# Designing a nanobody against an AbiEii/AbiGii family protein

The target is a nucleotidyl transferase AbiEii/AbiGii toxin family protein from the Patescibacteria group.

Target sequence: MDLVSLLKIVKRRLDKSSISYMVSGGIAVSFWGFPRTTHDINIVIEAEEKDKNKIIKLFEKDFYISDEAVEEAIKNRFTFNVIDNKSGLKIDFWLIKRDAFGKSEFSRKIRRKMFCENIYIISPEDLILCRLIGFEETKSDRLLQDAKSILQTSKVNMDYVKNWAEKQGTLEILNKLLK

Starting nanobody, numbered sequentially along the chain: QVQLVESGGGLVQAGGSLRLSCAASGRYFRKMAMGWFRQAPGKEREIVGAIRYDGSKTYYADSVRGRVTISRDYAQNTVYLQMNSLKPEDTAVYYCAAATSLANFKKSPFFTNFYWGQGTQVTVSS

A model of the two together, with the target as the first chain:
Amino acid sequence: MDLVSLLKIVKRRLDKSSISYMVSGGIAVSFWGFPRTTHDINIVIEAEEKDKNKIIKLFEKDFYISDEAVEEAIKNRFTFNVIDNKSGLKIDFWLIKRDAFGKSEFSRKIRRKMFCENIYIISPEDLILCRLIGFEETKSDRLLQDAKSILQTSKVNMDYVKNWAEKQGTLEILNKLLK
Amino acid sequence: QVQLVESGGGLVQAGGSLRLSCAASGRYFRKMAMGWFRQAPGKEREIVGAIRYDGSKTYYADSVRGRVTISRDYAQNTVYLQMNSLKPEDTAVYYCAAATSLANFKKSPFFTNFYWGQGTQVTVSS
């Protein structure tokens, strides 16, 4: 099983359970920017404590999933992973943050045809912003190169990006990329 | 997402003690379970022990039972492995690891469930 096939399985299960989601991370970078190899799937979901058992049931038969990890991620608005038992491929699920940016980015998710499926994906503007925040936190060059790749490849609402970057303290880094 | 840098390895005499440190960077340290694995020459990587994100629970492998203690310092974003009564069998590369739950350290068969440091060598001489 490859990463694309795994993504299709997972999105179909989320759709059937009416769990709102958007694809982010390296797959989204390859869609909006320069294609690059990625080793896992990153999906942002909306979920509450009452959804814990539903999420576990979606994956427990054919994936490694930790009940404790799901519970803690929902409580702390953080992440949990599932691992496909056959392939060892990892899916990282991220809970929507409750701050203004988290709400904005999830409401702005875009439906696109990818891999012969209609898939919700993070907007290119919000992906740039996420990469800039991550760069400020870790100084990872890959995150900066991802943001640059999207800026070079996709048309973006630059006023929106600059407004959020200012609020988030990443405007200086953004301006350096625009030179 | 999480970068881990181990330190404190070295050469120590049997019966001695050593404290390993793992400095973590990234904003998610306070939400992650942290732990230690080790890999001796010619053997598979094995769990040593782990501590929950909030420090409320620990887990230790039977092979090190009673000889190691894991602790964490939230102000310094650091996890420690205190090892006492060291034996030549404890000679290995020791890896700091992070995961989204303590249960992953006890149950996950998948090393991809973890973020890994680069490792630090511990050598216990007779």
């Amino acid at each position: 099983m490859d990463l694309v096939s795994l993504l299709k399985i997972v999105k179909r299960r989320l759709d059937k359970s009416s769990i709102s989601y958007m694809v982010s991370g390296g797959i989204a970078v390859s869609f909006w920017g320069f294609p690059r190899t990625t080793h896992d799937i990153n999906i942002v979901i909306e979920a509450e404590e009452k959804d814990k058992n539903k999420i576990i049931k979606l994956f427990e038969k054919d994936f490694y999933i930790s009940d404790e990890a799901v519970e803690e991620a929902i409580k702390n608005r953080f992440t949990f992973n599932v691992i496909d038992n056959k392939s060892g491929l990892k899916i990282d699920f991220w809970l929507i943050k409750r701050d203004a940016f988290g709400k904005s980015e999830f409401s702005r998710k875009i439906r696109r045809k990818m891999f012969c499926e209609n898939i919700y994906i993070i907007s290119p503007e919000d992906l740039i912003l996420c990469r800039l925040i991550g760069f400020e936190e870790t100084k990872s060059d890959r995150l900066l190169q991802d943001a640059k790749s999207i800026l070079q490849t996709s048309k973006v609402n630059m006023d929106y990006v600059k407004n959020w970057a200012e609020k988030q303290g990443t405007l200086e880094i953004l301006n350096k990329l625009l030179k | 997402q999480v970068q881990l840098v181990e330190s404190g390895g070295g050469l120590v005499q049997a019966g001695g003690s050593l404290r390993l440190s793992c400095a973590a960077s990234g904003r998610y340290f306070r939400k992650m379970a942290m732990g230690w694995f080790r890999q001796a020459p010619g053997k598979e990587r094995e769990i040593v022990g782990a501590i929950r994100y909030d420090g409320s629970k620990t887990y230790y492998a039977d092979s090190v039972r009673g000889r190691v203690t894991i602790s964490r310092d939230y102000a310094q974003n650091t996890v420690y492995l205190q090892m006492n009564s060291l034996k030549p069998e404890d000679t290995a590369v020791y890896y700091c690891a992070a995961a989204t739950s303590l249960a992953n350290f006890k149950k996950s068969p998948f090393f991809t469930n973890f973020y890994w440091g680069q490792g630090t060598q511990v050598t216990v001489s007779s």

Every structure and binding outcome here is computed rather than measured.

## 1. A103S and P109T

Both replacements sit in the nanobody's CDR3 loop, where A103 grazes target Y64, S66 and E68, and P109 rests against target Y64. The modelled interaction gets weaker, so the starting design remains the incumbent, our best so far.

S103 hydrogen-bonds to target S66 and E68, but T109 has no lasting contact. The new bonds may not make up for losing proline's fit against the aromatic ring.

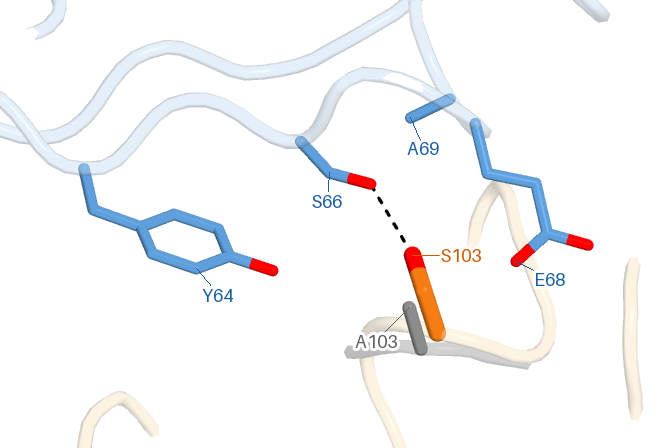
A103S beside target Y64, S66 and E68, with the old side chain gray, the new one orange and target residues blue. In every panel, a dashed line is a polar contact in that particular model; the text goes by what most predictions agree on, which may be fewer bonds.

## 2. A33G and N113Q

A33 in CDR1 has no steady partner, while N113 in CDR3 lies against target I83. This candidate is predicted to bind more tightly and becomes the incumbent.

G33 stays out of contact, and Q113 only brushes the target. Elsewhere, binder S101 gains a hydrogen bond to target E72, while binder N104 and S108 loosen their hold on target Y64. The contacts offer no clear explanation for the gain.

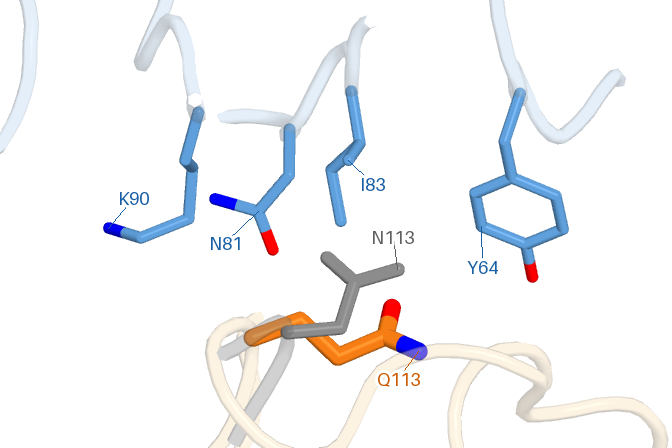
N113Q with target Y64, N81, I83 and K90.

## 3. R52K and Y53R

In CDR2, R52 forms a salt bridge with target E72, and Y53 hydrogen-bonds to target N76. With both replaced, the modelled interaction gets far weaker.

No reliable bound arrangement emerges. Lysine keeps the charge but lacks arginine's reach and broad hydrogen-bonding tip, which may matter here. Losing the neighboring aromatic ring could be equally responsible.

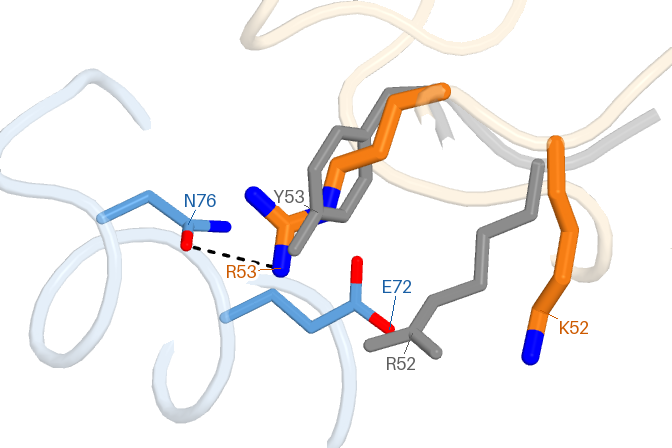
R52K and Y53R near target E72 and N76.

## 4. Y53F and S101P

Binder Y53 hydrogen-bonds to target N76, and S101 in CDR3 sits against target A69 while bonding to E72. The candidate is predicted to bind much more weakly.

Its position on the target is uncertain. Each replacement removes a hydroxyl, and proline also restricts the backbone, so lost hydrogen bonds and a distorted loop are both plausible causes.

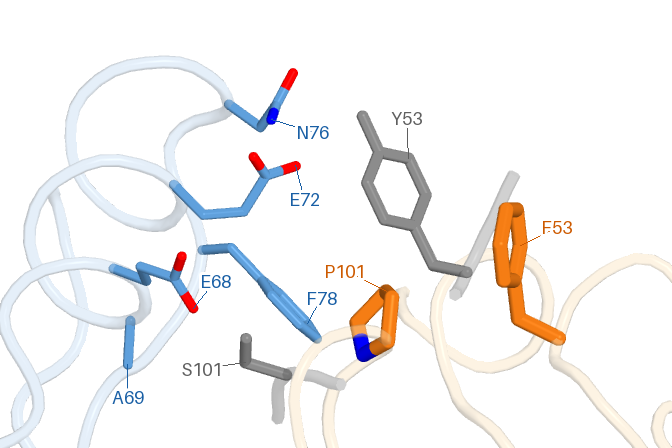
Y53F and S101P with target A69, E72 and N76.

## 5. Y28D and S101Y

Y28 in CDR1 leans on target F78 and W94, while binder S101 meets the target helix at A69 and E72. Here the modelled interaction gets much weaker.

The candidate finds no convincing placement. Aspartate is probably a poor partner for an aromatic patch, and tyrosine may be too large for the space serine occupies.

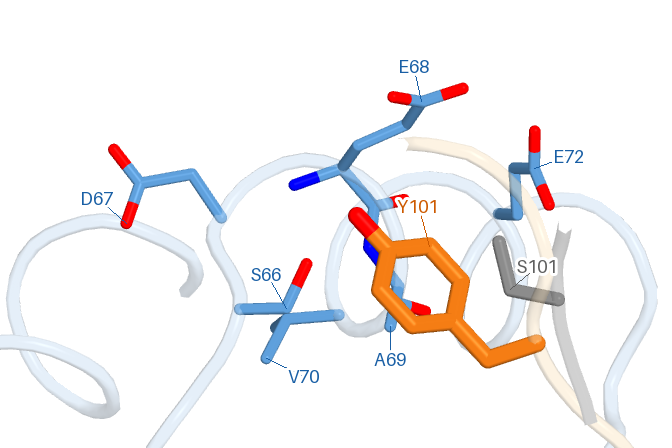
S101Y, laid onto the earlier design's pose, near target E68, A69 and E72.

## 6. N104Y

N104 in CDR3 makes only glancing contact with target Y64 and N81. With tyrosine there, the nanobody is predicted to bind more tightly, and this candidate takes over as incumbent.

Y104 nestles against target Y64, S66, A69 and N81 and hydrogen-bonds to the backbone of N81. Around it, binder K106 gains a salt bridge to target E68, binder S108 returns to target Y64, and binder Q113 bonds to target N81. The larger side chain appears to fill unused space and settle the surrounding loop.

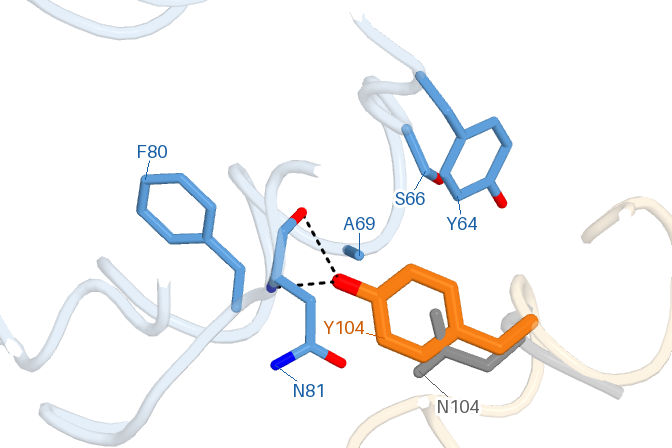
N104Y among target Y64, S66, A69 and N81.

## 7. Y104F and F110L

Binder Y104 lies between target Y64, S66, A69 and N81, bonding to the N81 backbone. Further along CDR3, F110 covers target Y64 and I83. The two replacements make the modelled interaction far weaker.

No dependable complex is predicted. F104 lacks the hydroxyl that probably makes the backbone bond, and L110 offers no flat aromatic face. Either loss could explain the result.

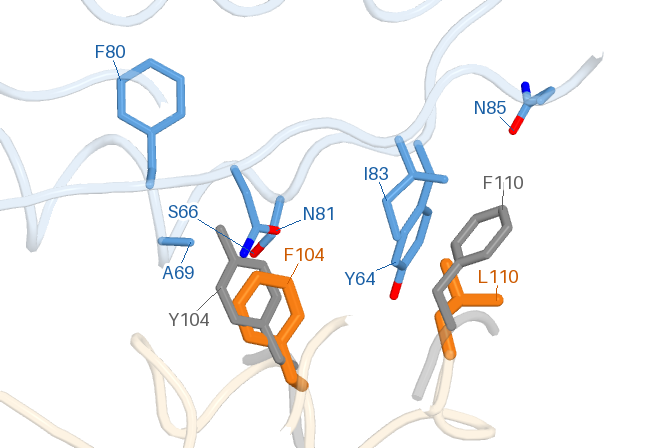
Y104F and F110L with target Y64, N81 and I83.

## 8. L102W

L102 in CDR3 just reaches target E72. The tryptophan candidate is predicted to bind about as tightly as the incumbent, which stays.

W102 lies against target E68 and hydrogen-bonds to it, while binder K31 gains a bond to the backbone of target N76. Why these additions bring no net benefit is unclear.

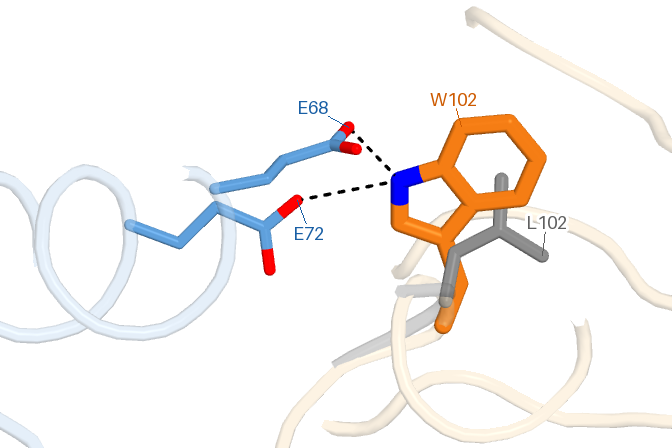
L102W beside target E68 and E72.

## 9. R27Y and T112D

R27 in CDR1 forms a salt bridge with target E137, and T112 in CDR3 skims target I83 and K90. The modelled interaction gets much weaker.

Y27 still rests on target E137 but cannot pair with its charge. D112 only grazes target G88 and K90, forming no compensating bridge. The lost charge pair is a likely cause, although neither replacement is tested alone.

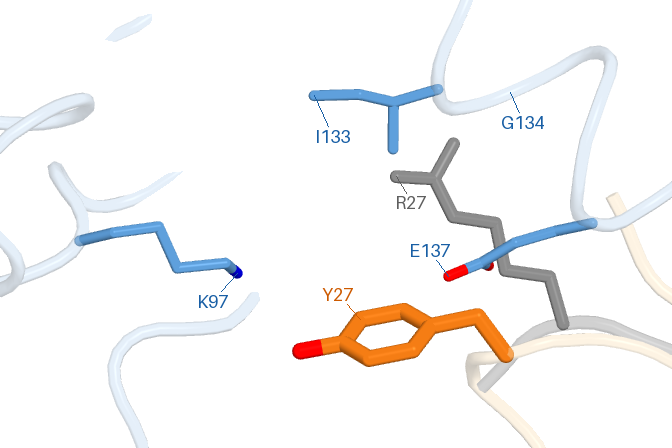
R27Y near target K97, I133 and E137.

## 10. Q113N

Binder Q113 now contacts target Y64, N81 and I83, with a hydrogen bond to N81. Restoring the original asparagine leaves the modelled interaction essentially unchanged, and the incumbent keeps Q113.

The shorter N113 retains the hydrogen bond but gives up the packing. With binder Y104 present, either amide seems sufficient.

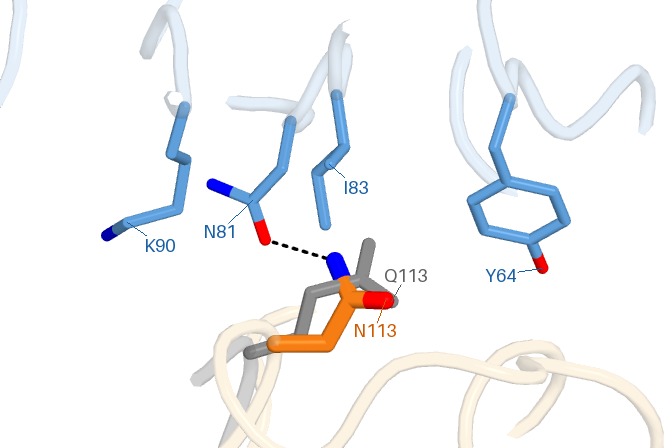
Q113N with target Y64, N81 and I83.

## 11. R52H and S101Y

Binder R52 and S101 both engage target E72, through a salt bridge and a hydrogen bond respectively. This candidate is predicted to bind far more weakly.

It cannot be placed on the target with confidence. Histidine is shorter than arginine and usually neutral, and tyrosine may again crowd the helix, so both links to target E72 are at risk.

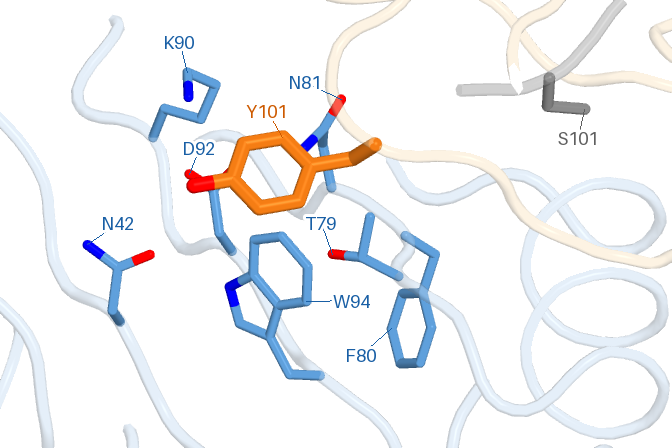
S101Y, laid onto the earlier design's pose, with target T79, F80, N81 and W94.

## 12. M32I and K107I

M32 in CDR1 rests on target F78, while K107 in CDR3 lightly touches target Y64. With isoleucine at both positions, the modelled interaction gets far weaker.

I107 settles against target Y64, but I32 hardly reaches target F78. Binder Y28 loses target W94, binder Y104 loses target S66, and the bridge from binder K106 to target E68 breaks. The branched side chains may shift the loops enough to outweigh any local gain.

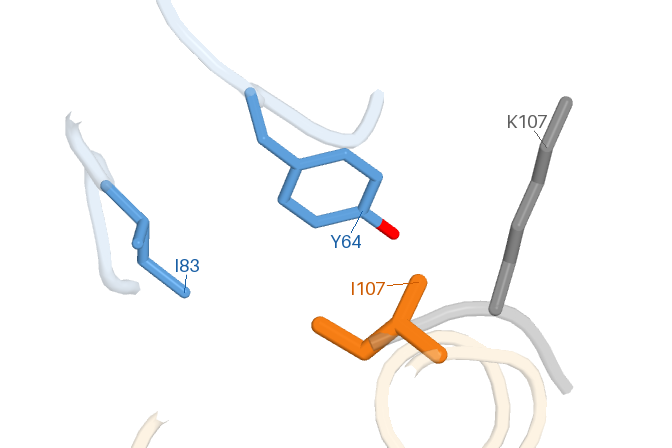
K107I near target Y64 and I83, with the old binder laid onto the new pose.

## 13. T100P and L102W

In CDR3, T100 sits against target F78 and T79, and L102 grazes target E72. The modelled interaction gets stronger, and both replacements pass into the new incumbent.

P100 keeps contact with target T79, while W102 now hydrogen-bonds to both target E68 and E72. Binder K31 bonds to the backbone of target N76, and binder Y53 closes against target E72 and N76. Since L102W alone makes no difference, proline seems to matter, either by itself or by shaping the loop to suit tryptophan.

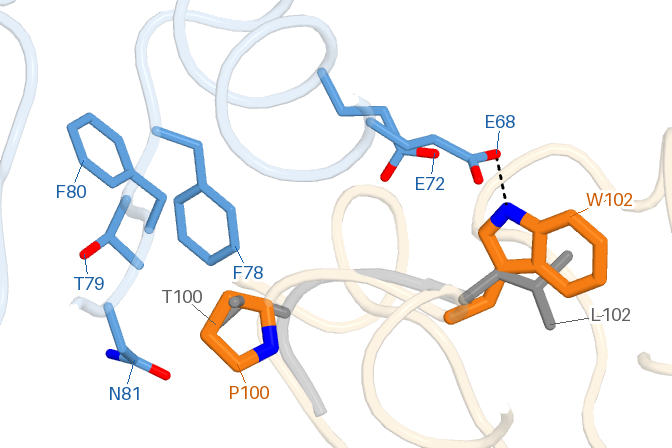
T100P and L102W with target E68, E72, F78 and T79.

## 14. Y104N and P109I

Binder Y104 spans target Y64, S66, A69 and N81, and binder P109 leans on target Y64. The candidate is predicted to bind more weakly.

N104 hydrogen-bonds to target N81 but loses the ring's broad packing, and I109 has no lasting contact. Binder S108 and Q113 also slip off target Y64. Thinner coverage of that patch is the probable cost, even though binder K107 moves onto it.

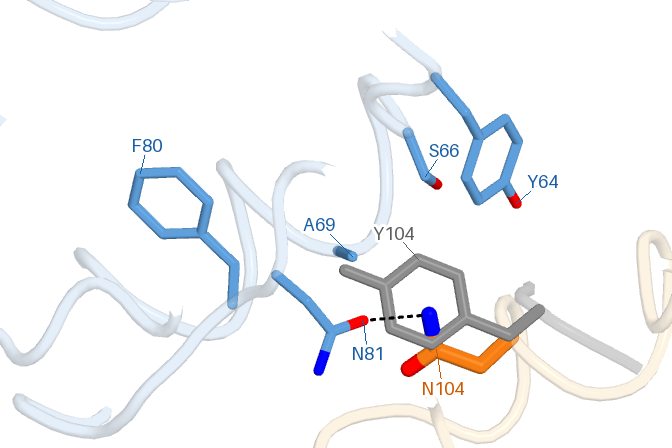
Y104N among target Y64, S66, A69 and N81.

## 15. S101K

Binder S101 tucks against target A69 and hydrogen-bonds to E72. Lysine in its place makes the modelled interaction much weaker.

No trustworthy bound structure results. A positive charge might seem suited to target E68 and E72, but this position probably needs a small side chain that can hydrogen-bond at close range. That also fits the earlier proline and tyrosine candidates.

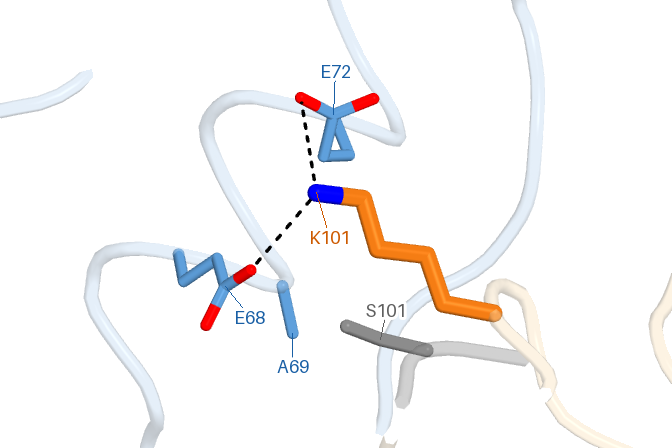
S101K beside target E68, A69 and E72.

## 16. Y53H and A103N

Binder Y53 lies across target E72 and N76, and binder A103 touches target E68. With these replacements, the nanobody is predicted to bind far more weakly.

H53 merely brushes target N76. N103 still meets target E68, but neighboring binder W102 loses its packing and its hydrogen bonds to the glutamates. The larger asparagine may displace the tryptophan, or the smaller ring at 53 may leave the region unsupported.

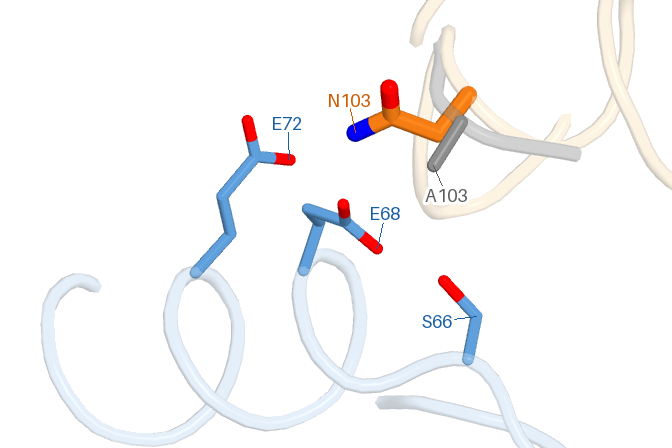
A103N near target S66, E68 and E72.

## 17. Y104R and K106R

Binder Y104 fills the space beside target Y64 and N81, while K106 in CDR3 pairs with target E68. The modelled interaction gets far weaker.

The binding geometry is unresolved. Because K106R preserves the charge, suspicion falls mainly on the lost tyrosine, consistent with the other candidates that remove it.

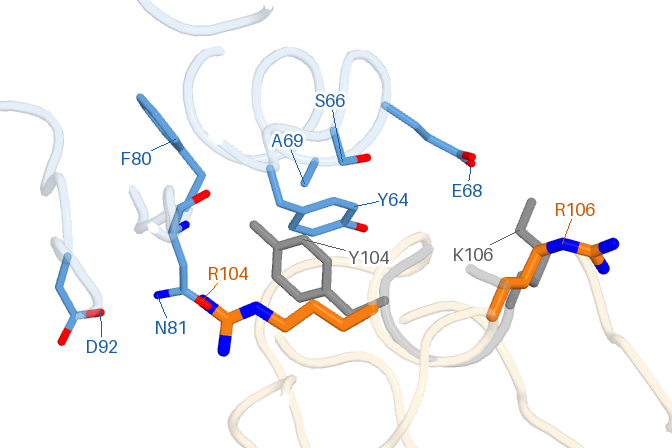
Y104R and K106R, laid onto the earlier design's pose, with target Y64, E68 and N81.

## 18. M32Y and R52N

Binder M32 contacts target F78, and binder R52 bridges to target E72. This candidate is predicted to bind more weakly, so the incumbent stands.

Y32 maintains the contact with target F78, but the short, neutral N52 scarcely reaches target E72. Losing that salt bridge probably costs more than a new one, from binder K57 to target E68, returns.

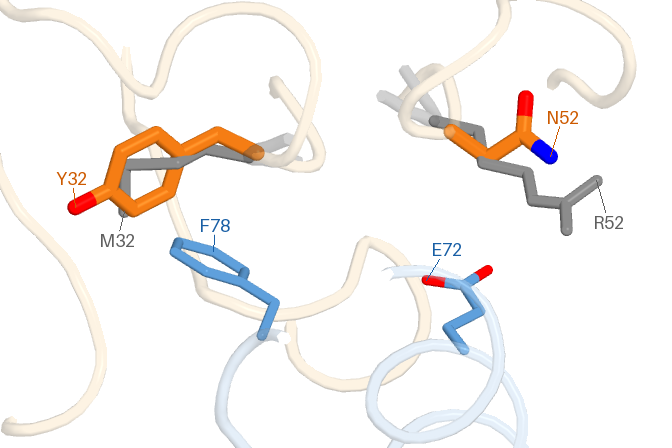
M32Y and R52N with target E72 and F78.

## The final design

Candidate 13 is the best overall. It carries A33G, T100P, L102W, N104Y and N113Q, has a confidently modelled interface, and is predicted to bind far more tightly than the starting nanobody.

Final sequence: QVQLVESGGGLVQAGGSLRLSCAASGRYFRKMGMGWFRQAPGKEREIVGAIRYDGSKTYYADSVRGRVTISRDYAQNTVYLQMNSLKPEDTAVYYCAAAPSWAYFKKSPFFTQFYWGQGTQVTVSS

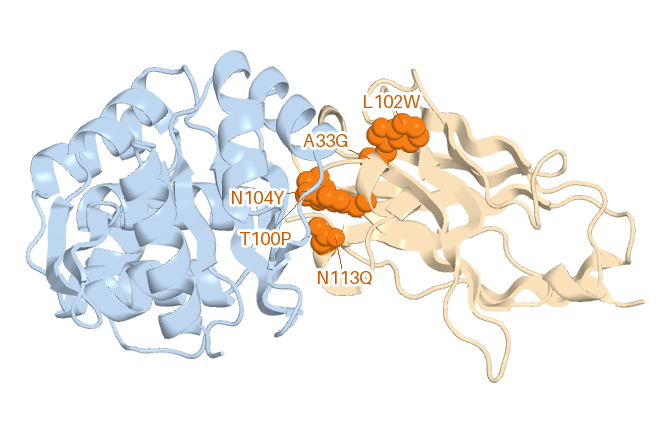
The final complex, with the target pale blue, the binder pale orange and side chains that differ from the start as orange spheres.

## What this target wants from a binder

Around target Y64, N81 and I83, the predictions favor broad packing from CDR3. Tyrosine at binder position 104 is the clearest single gain, combining a space-filling ring with a hydrogen bond to the target backbone. Binder S108, P109 and F110 complete the patch, and either glutamine or asparagine serves at 113.

Along the acidic helix bearing target E68 and E72, they favor positive charges and hydrogen-bond donors with suitable reach: binder R52 and K106 for salt bridges, a small serine at 101, and W102 together with P100. Binder Y53 and A103 pack alongside.

In CDR1, they favor R27 opposite target E137, with the largely nonpolar Y28 and M32 against target F78.

The predictions argue against a bulky residue at binder position 101, even one of complementary charge. On the less direct evidence of paired replacements, they also argue against giving up binder R27 or R52, or trading away Y53 or Y104, even for residues that look chemically similar.